Engineering a nanobody against a betaproteobacterial DNA-binding protein

The nanobody covers a mostly helical surface of a DNA-binding protein from Betaproteobacteria, where leucine, valine and alanine side chains lie among charged ones. All structures and outcomes here are computed rather than measured, and real binding may differ.

Target sequence: MPPSTMAALEKLGADLAVARLRRHESLKTWSQRLGVTVPTLLRLEAGDPGVGIGILATALWLIGRDAELSQLAAPEHDQGALDKDVRQAIALGKQRAQASAEARMNRRDKEGGEQ

Starting nanobody: QVQLVESGGGLVQAGGSLRLSCAASGRYSDLYAMGWYRQAPGKQRELVAAIGSDGTTAYGDFVKGRFTISRGNAKNTVYLQMNSLSVEDTAVYYCAAFAGLSIEDDDLTPESWAYWGQGTQVTVSS

Backbone model:
């Protein structure tokens, strides 16, 4: 896993620990609310990539931040595809717009795509 | 993401004293409960002392007033003053930490601690 991704998970886990402490929740009480063991909660707060995404989503829900989870990969916020999408109306499907943005940059690579 | 570095271990005669220190670094380390565990060969790790980020303390039953845990002014460093040492205190002493204000809110078993130091050897000669 890329180092920057590991660092991001570690930061997210640490921020979740702060959110728990600001609510005056112990590991015991918070783990019960999450439906996990204390060791699993410790792994979540350490940013362990092996913790299930459902547990992360539930922790964000408990602190009122799960709506932001649904926005993380929103096509309308994809800056990496920005210049590819400028040429085209958004009326096309969003998944196709993202795939089209990547495909448009790779269309000159047409030999690799058809074999 | 929190690193713990122990120091102060070594060889000491029975009846003597040692002072261990542990420095925590990393994100939000000043919000961490910290503590000391020890492990003798063939035994499980056992709690020596713990201190919450709010200053609450707990001690293992075998301590019997001989050891004192304290937190430095910067709050990311803890000390263990060990007095009246005996050969039964010979062990590797590990610093440990987890995000917690009071150590009274959680069970202090080894499984409750997120981060561990590499350990420092304490050897008490008779």
């Amino acid at each position: 896993m890329p180092p920057s991704t590991m660092a991001a998970l570690e930061k997210l886990g640490a921020d979740l620990a702060v959110a728990r402490l600001r609510r005056h929740e112990s590991l015991k009480t918070w783990s019960q609310r999450l439906g996990v063991t204390v060791p699993t909660l410790l792994r979540l707060e350490a940013g362990d990539p092996g913790v299930g995404i459902g547990i992360l989503a539930t922790a964000l829900w408990l602190i009122g931040r799960d709506a932001e989870l649904s926005q993380l990969a929103a096509p309308e916020h994809d800056q990496g595809a920005l210049d590819k999408d400028v040429r085209q109306a958004i009326a096309l499907g969003k998944q196709r717009a993202q795939a089209s943005a990547e495909a448009r940059m790779n269309r000159r690579d047409k030999e690799g795509g058809e074999q | 993401q929190v690193q713990l570095v122990e120091s102060g271990g070594g060889l000491v005669q029975a009846g003597g004293s040692l002072r261990l220190s542990c420095a925590a670094s990393g994100r939000y380390s000043d919000l961490y409960a910290m503590g000391w565990y020890r492990q003798a060969p063939g035994k499980q790790r056992e709690l020596v002392a713990a201190i919450g980020s709010d200053g609450t303390t707990a001690y293992g039953d075998f301590v019997k007033g001989r050891f004192t845990i304290s937190r430095g002014n910067a709050k990311n460093t803890v000390y263990l003053q060990m007095n009246s040492l005996s050969v039964e205190d010979t062990a590797v002493y590990y610093c440990a930490a987890f995000a917690g204000l009071s150590i009274e809110d959680d069970d202090l078993t080894p499984e409750s601690w997120a981060y561990w130091g590499q350990g420092t050897q304490v050897t008490v000669s008779s």

Numbering runs sequentially along each chain rather than by an antibody scheme, and residues belong to the nanobody unless marked as the target's. At the start, framework Gln1 rests on target Ala14, while Tyr28 and Leu31 of the CDR1 loop meet target Val18 and Leu21, respectively. In CDR3, Phe98 and Asp106 lie against target Leu27, whose backbone also hydrogen-bonds to Asp106. Ala99 touches target Leu21 and makes a backbone hydrogen bond to target Arg20.

1. Swapping phenylalanine 98 to leucine, alanine 99 to serine and glycine 100 to arginine makes binding far less likely, by the model. This CDR3 stretch ordinarily meets target Arg20, Leu21 and Leu27, but the variant has no reliable placement, and no single swap can be blamed.

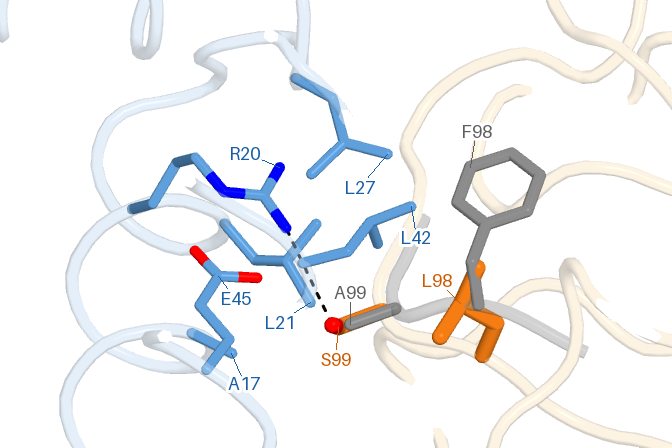
Phenylalanine 98 to leucine and alanine 99 to serine near target Arg20, Leu21 and Leu27, with old side chains gray, new ones orange and target residues blue. Dashes in these pictures mark polar contacts in a single prediction; the text follows the consensus of the predictions, so the two can differ.

2. Arginine 27 to tyrosine, glycine 100 to arginine and aspartate 106 to proline are together expected to reduce affinity sharply. No dependable complex emerges. Proline may disrupt the contact of position 106 with target Leu27, or arginine may crowd the spot where Gly100 grazes target Leu21.

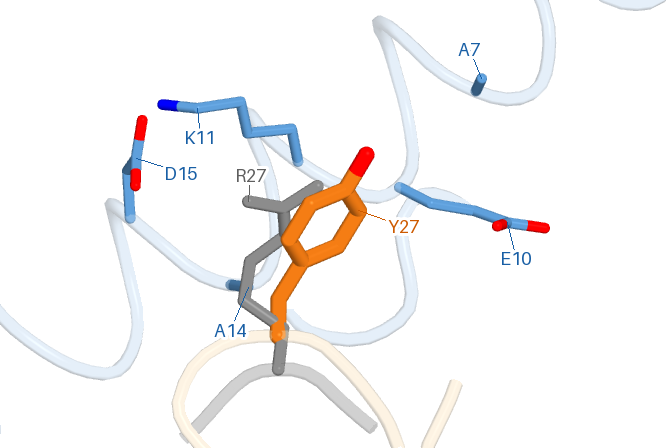
Arginine 27 to tyrosine near target Glu10, Lys11 and Ala14.

3. With aspartate 105 to tyrosine and serine 112 to phenylalanine, predicted affinity falls steeply. Asp105 only brushes target Ser26 and Lys28, as Ser112 does target Leu42. The variant cannot be placed with confidence, perhaps because one or both rings are too bulky.

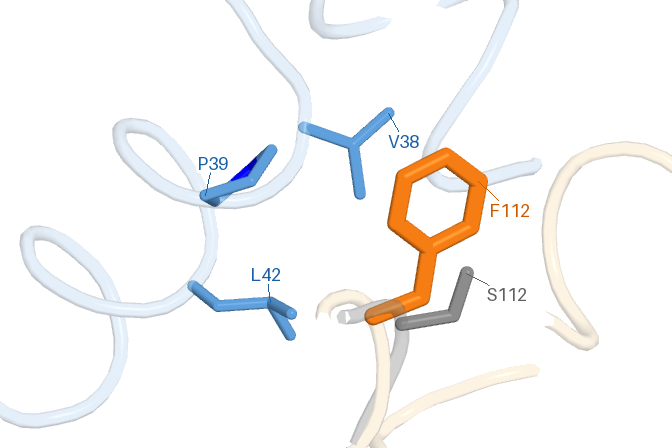
Serine 112 to phenylalanine near target Val38, Pro39 and Leu42.

4. Phenylalanine 98 to methionine and aspartate 106 to glutamate are expected to enhance affinity, and this variant becomes the running best. Met98 lets go of target Leu27, but Glu106 keeps the packing and backbone hydrogen bond there and also reaches target Ser26. Leu101 settles against target Leu21. Glutamate's extra methylene plausibly improves its reach, although the swaps' effects cannot be separated.

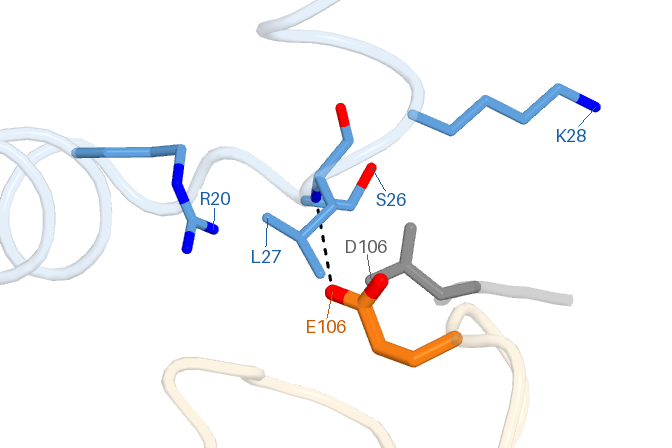
Aspartate 106 to glutamate near target Ser26, Leu27 and Lys28.

5. Changing glutamate 104 to aspartate and alanine 114 to glutamine leaves the nanobody much less likely to bind, by the model. Position 104 makes no lasting contact either way. Gln114, late in CDR3, gains a hydrogen bond to the backbone of target Glu45, while Glu106 slips off target Ser26.

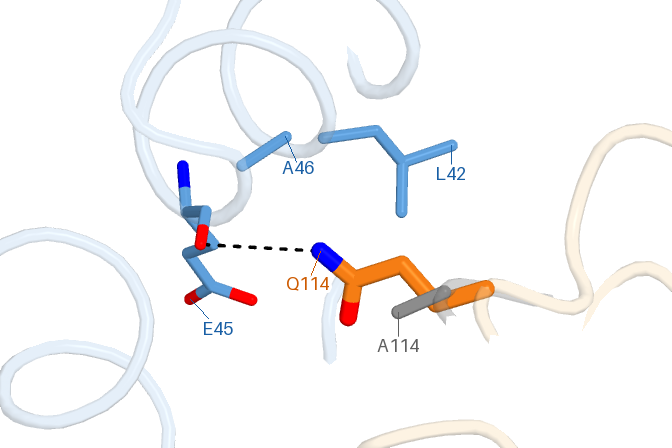
Alanine 114 to glutamine near target Leu42, Glu45 and Ala46.

6. Serine 29 to valine, glutamate 106 to aspartate and alanine 114 to glutamine greatly reduce expected affinity. Of the replaced residues, only Glu106 holds the target steadily. Shortening it may contribute, but there is no trustworthy pose to confirm this.

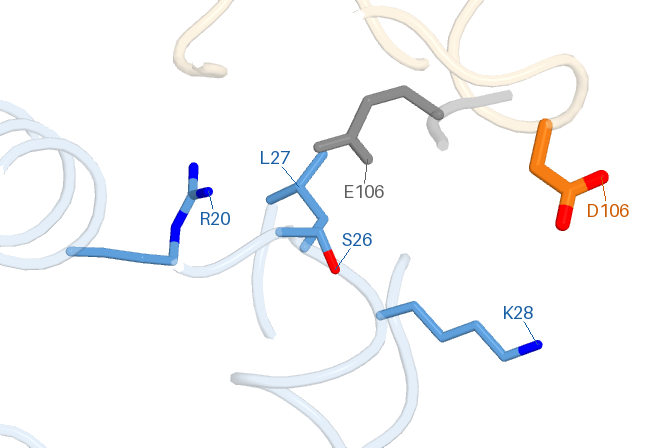
Glutamate 106 to aspartate near target Ser26, Leu27 and Lys28, with the variant laid onto the earlier pose.

7. On its own, alanine 114 to glutamine makes modelled binding far less likely. Where alanine has no steady partner, glutamine again bonds to the backbone of target Glu45, but Leu101 leaves target Leu21. A new hydrogen bond can apparently cost more elsewhere in the loop than it returns.

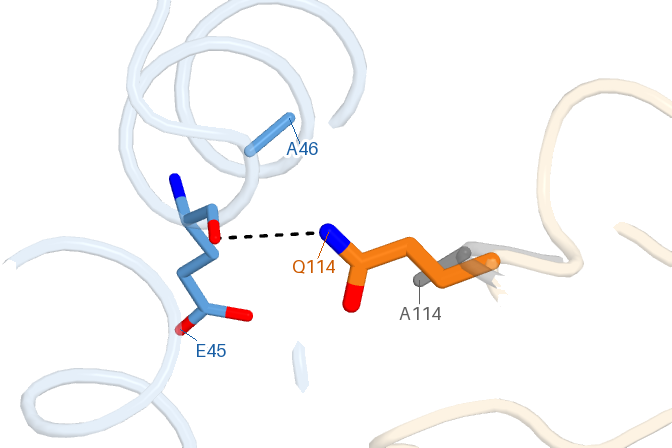
Alanine 114 to glutamine near target Glu45 and Ala46.

8. Alanine 99 to aspartate is expected to reduce affinity severely. Alanine sits against target Leu21 with a backbone bond to target Arg20, whereas the variant finds no convincing pose. Burying a charge beside leucine is probably costly, even with an arginine nearby.

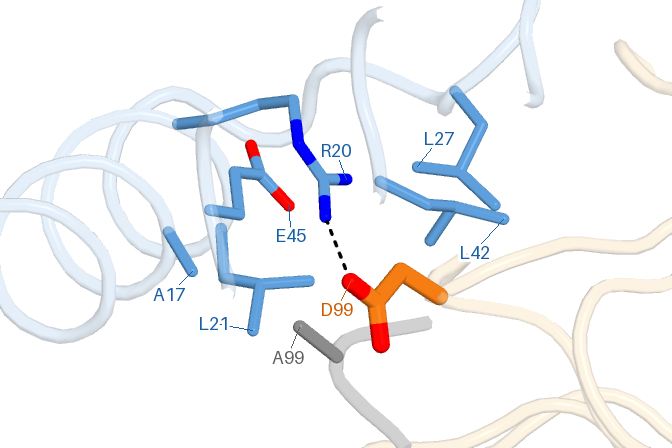
Alanine 99 to aspartate near target Arg20, Leu21 and Glu45.

9. With alanine 99 to glutamine, the nanobody is much less likely to bind, by the model. Again the placement is uncertain. Since glutamine is neutral, charge alone cannot explain both losses, and size or polarity probably matters beside target Leu21.

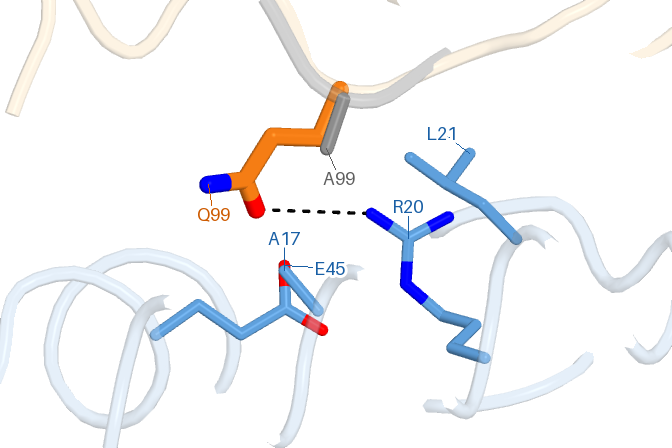
Alanine 99 to glutamine near target Ala17, Arg20 and Leu21.

10. Threonine 56 to serine, methionine 98 to tyrosine and alanine 114 to glutamine enhance predicted affinity, and all three join the running best. Position 56, in CDR2, has no steady contact, while Tyr98 restores packing against target Leu27. The nanobody shifts, and Gln114 now lies on target Leu42 and hydrogen-bonds to its backbone. Gln1 gains target Glu10, and Arg27 gains target Lys11 and Ala14. In exchange, Ala99 and Leu101 release target Leu21, and Leu101 also leaves target His24. Glutamine's value at 114 thus seems to depend on the accompanying swaps and the pose.

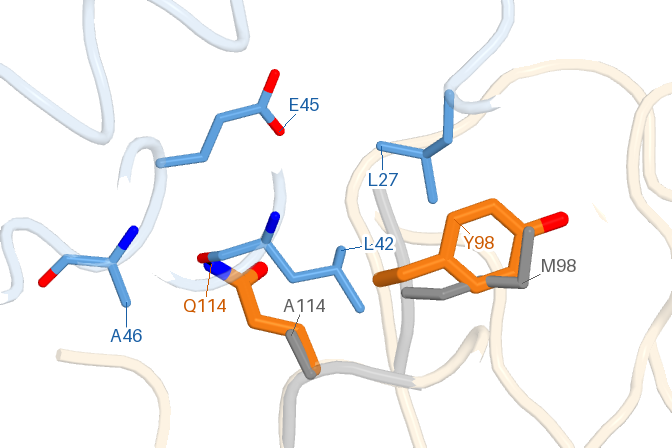
Methionine 98 to tyrosine and alanine 114 to glutamine near target Leu27 and Leu42, with the old binder laid onto the new pose.

11. Swapping arginine 27 to tryptophan, glutamate 106 to aspartate and serine 112 to arginine brings a large drop in expected affinity. Trp27 keeps target Lys11 but not Ala14, and Asp106 loses glutamate's hold on target Ser26, Leu27 and Lys28. Tyr28 parts from target Ala14 and Asp15, and Asp105 from target Ser26. Closer packing of Arg112 on target Leu42 evidently does not compensate.

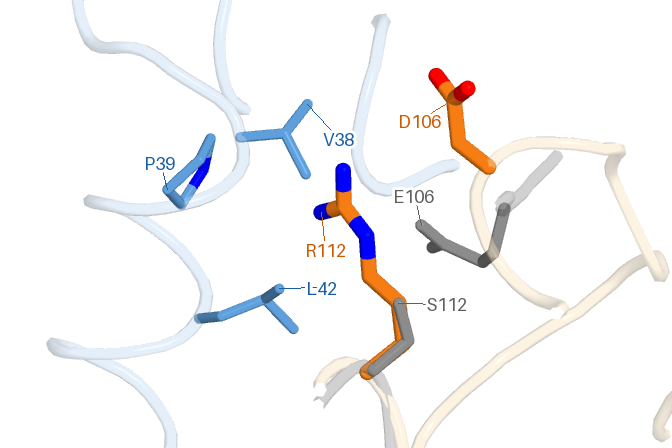
Glutamate 106 to aspartate and serine 112 to arginine, with target Val38, Pro39 and Leu42 and the old binder laid onto the new pose.

12. A variant with glutamate 106 to glycine, serine 112 to alanine and tryptophan 113 to alanine is far less likely to bind, by the model. It has no settled pose. Removing Glu106 probably hurts, and Trp113, which only skims target Leu42, may be needed to support the loop.

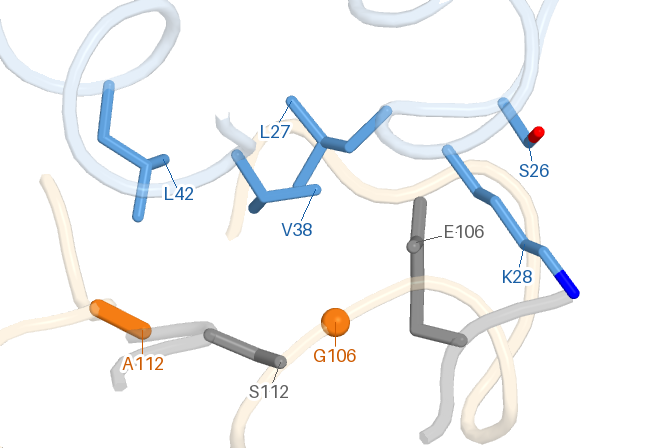
Glutamate 106 to glycine and serine 112 to alanine near target Ser26, Leu27 and Leu42.

13. Tyrosine 28 to aspartate, glutamate 111 to serine and glutamine 114 to threonine strongly reduce predicted affinity. In a shifted pose, Asp28 keeps target Val18 and forms a salt bridge with target Arg22, but gives up packing on target Ala14 and a hydrogen bond to target Asp15. Ser111 loses light contact with target Pro39 and Leu42, and Thr114 trades target Leu42 for a glancing touch on Ala46. Arg27 also leaves target Lys11 and Ala14. These losses appear to outweigh the bridge and new packing by Ala99 and Leu101.

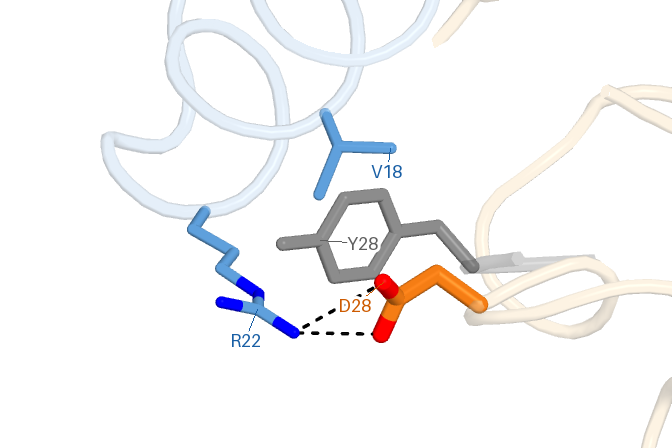
Tyrosine 28 to aspartate near target Val18 and Arg22, with the old binder laid onto the new pose.

14. Glutamate 106 to methionine makes binding less likely, by the model. Methionine offers length without a carboxylate, the group that presumably bonds to the backbone of target Leu27 and Lys28, and it finds no steady partner. As the pose moves, Gln1 and Arg27 lose their packing, while Tyr28 gains target Arg22 and Leu101 gains target His24 and Ser26.

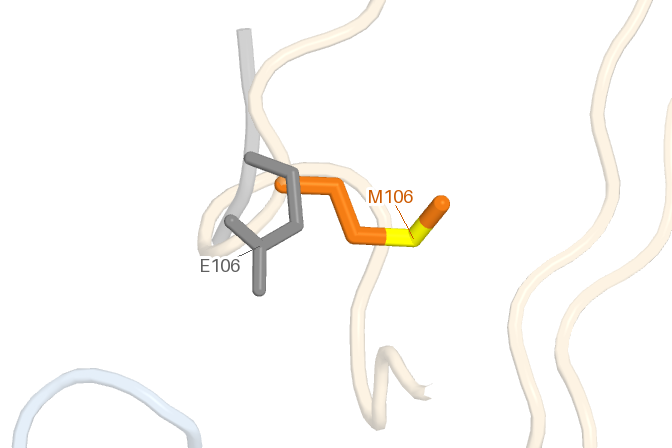
Glutamate 106 to methionine, with the old binder laid onto the new pose and no target residue close enough to draw.

15. Tyrosine 98 to lysine is expected to reduce affinity greatly. The ring lying on target Leu27 is gone, and no reliable complex is predicted. A charged, flexible chain likely suits this hydrophobic spot poorly.

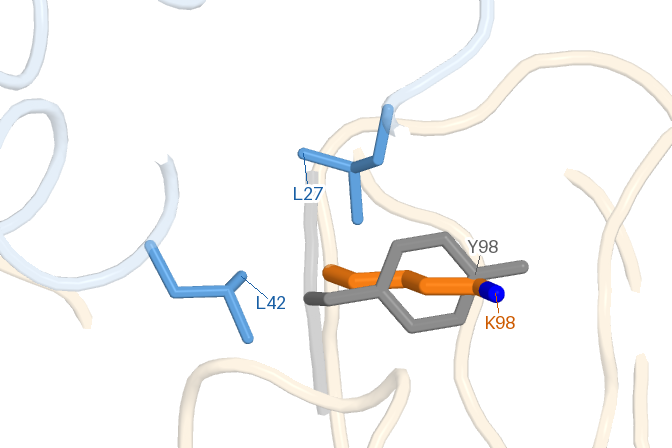
Tyrosine 98 to lysine near target Leu27 and Leu42.

16. With serine 29 to valine, the nanobody is more likely to bind, by the model, and the swap enters the running best. Neither residue touches the target steadily, so contacts do not explain the gain. Valine might help hold CDR1 in shape.

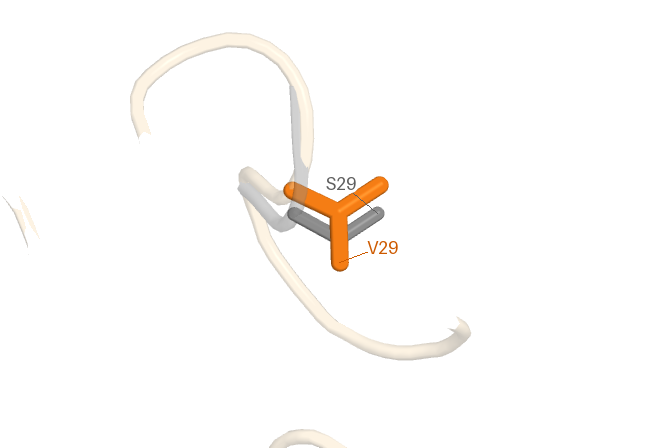
Serine 29 to valine, with no target residue close enough to draw.

17. Tyrosine 28 to leucine, alanine 99 to tryptophan and aspartate 105 to tyrosine sharply reduce expected affinity. Leu28 retains target Ala14 and Val18 but loses the hydrogen bond to target Asp15. Trp99 keeps the backbone bond to target Arg20 and adds packing on target Ala14, Ala17 and Glu45. Tyr105 remains peripheral, and Asp107 gains a salt bridge with target Lys28. The lost bond or crowding at 99 may outweigh these additions.

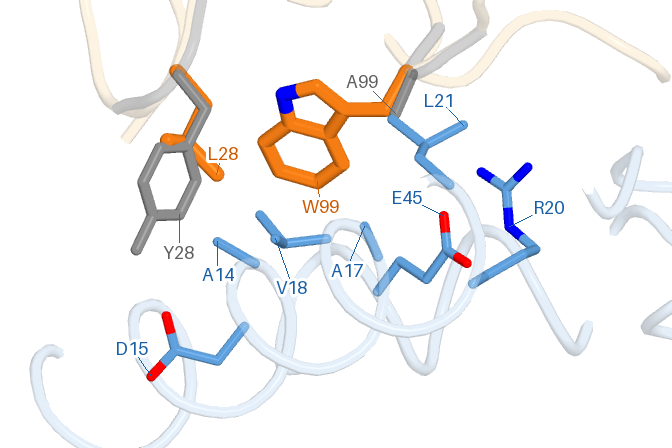
Tyrosine 28 to leucine and alanine 99 to tryptophan near target Ala14, Asp15, Val18 and Arg20.

The overall best is variant 16, which by the model is far more likely to bind than the starting nanobody. It carries forward Val29, Ser56, Tyr98, Glu106 and Gln114.

Final nanobody: QVQLVESGGGLVQAGGSLRLSCAASGRYVDLYAMGWYRQAPGKQRELVAAIGSDGSTAYGDFVKGRFTISRGNAKNTVYLQMNSLSVEDTAVYYCAAYAGLSIEDEDLTPESWQYWGQGTQVTVSS

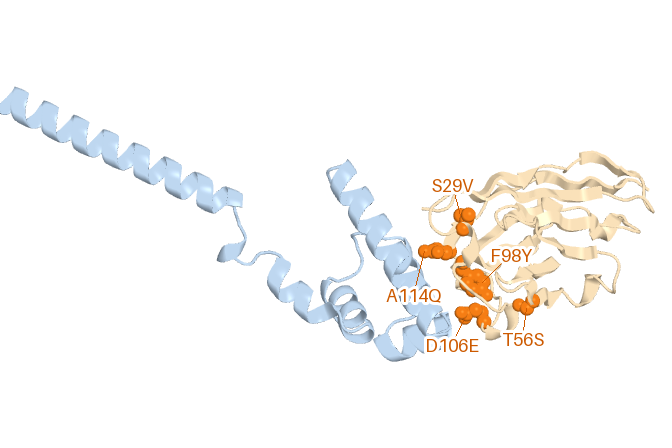
The final complex, with the target pale blue, the nanobody pale orange and side chains that differ from the start as orange spheres.

For this target, the predictions favor hydrophobic packing combined with well-placed hydrogen bonds. In CDR1, that means Arg27 against target Lys11 and Ala14, Leu31 against target Leu21, and a tyrosine at 28 that covers target Ala14 and Val18 while bonding to target Asp15. Valine is preferred to serine at 29, and framework Gln1 adds a bond to target Glu10.

In CDR3, they favor an uncharged residue at 98, with tyrosine reaching target Leu27, a small alanine at 99, and glutamate at 106 for the backbone of target Leu27 and Lys28. Glu111 rests on target Pro39, and Gln114 is favored only in the setting where it engages target Leu42. They disfavor lysine at 98, larger or polar residues at 99, shorter or nonpolar ones at 106, and new contacts gained at the expense of these anchors.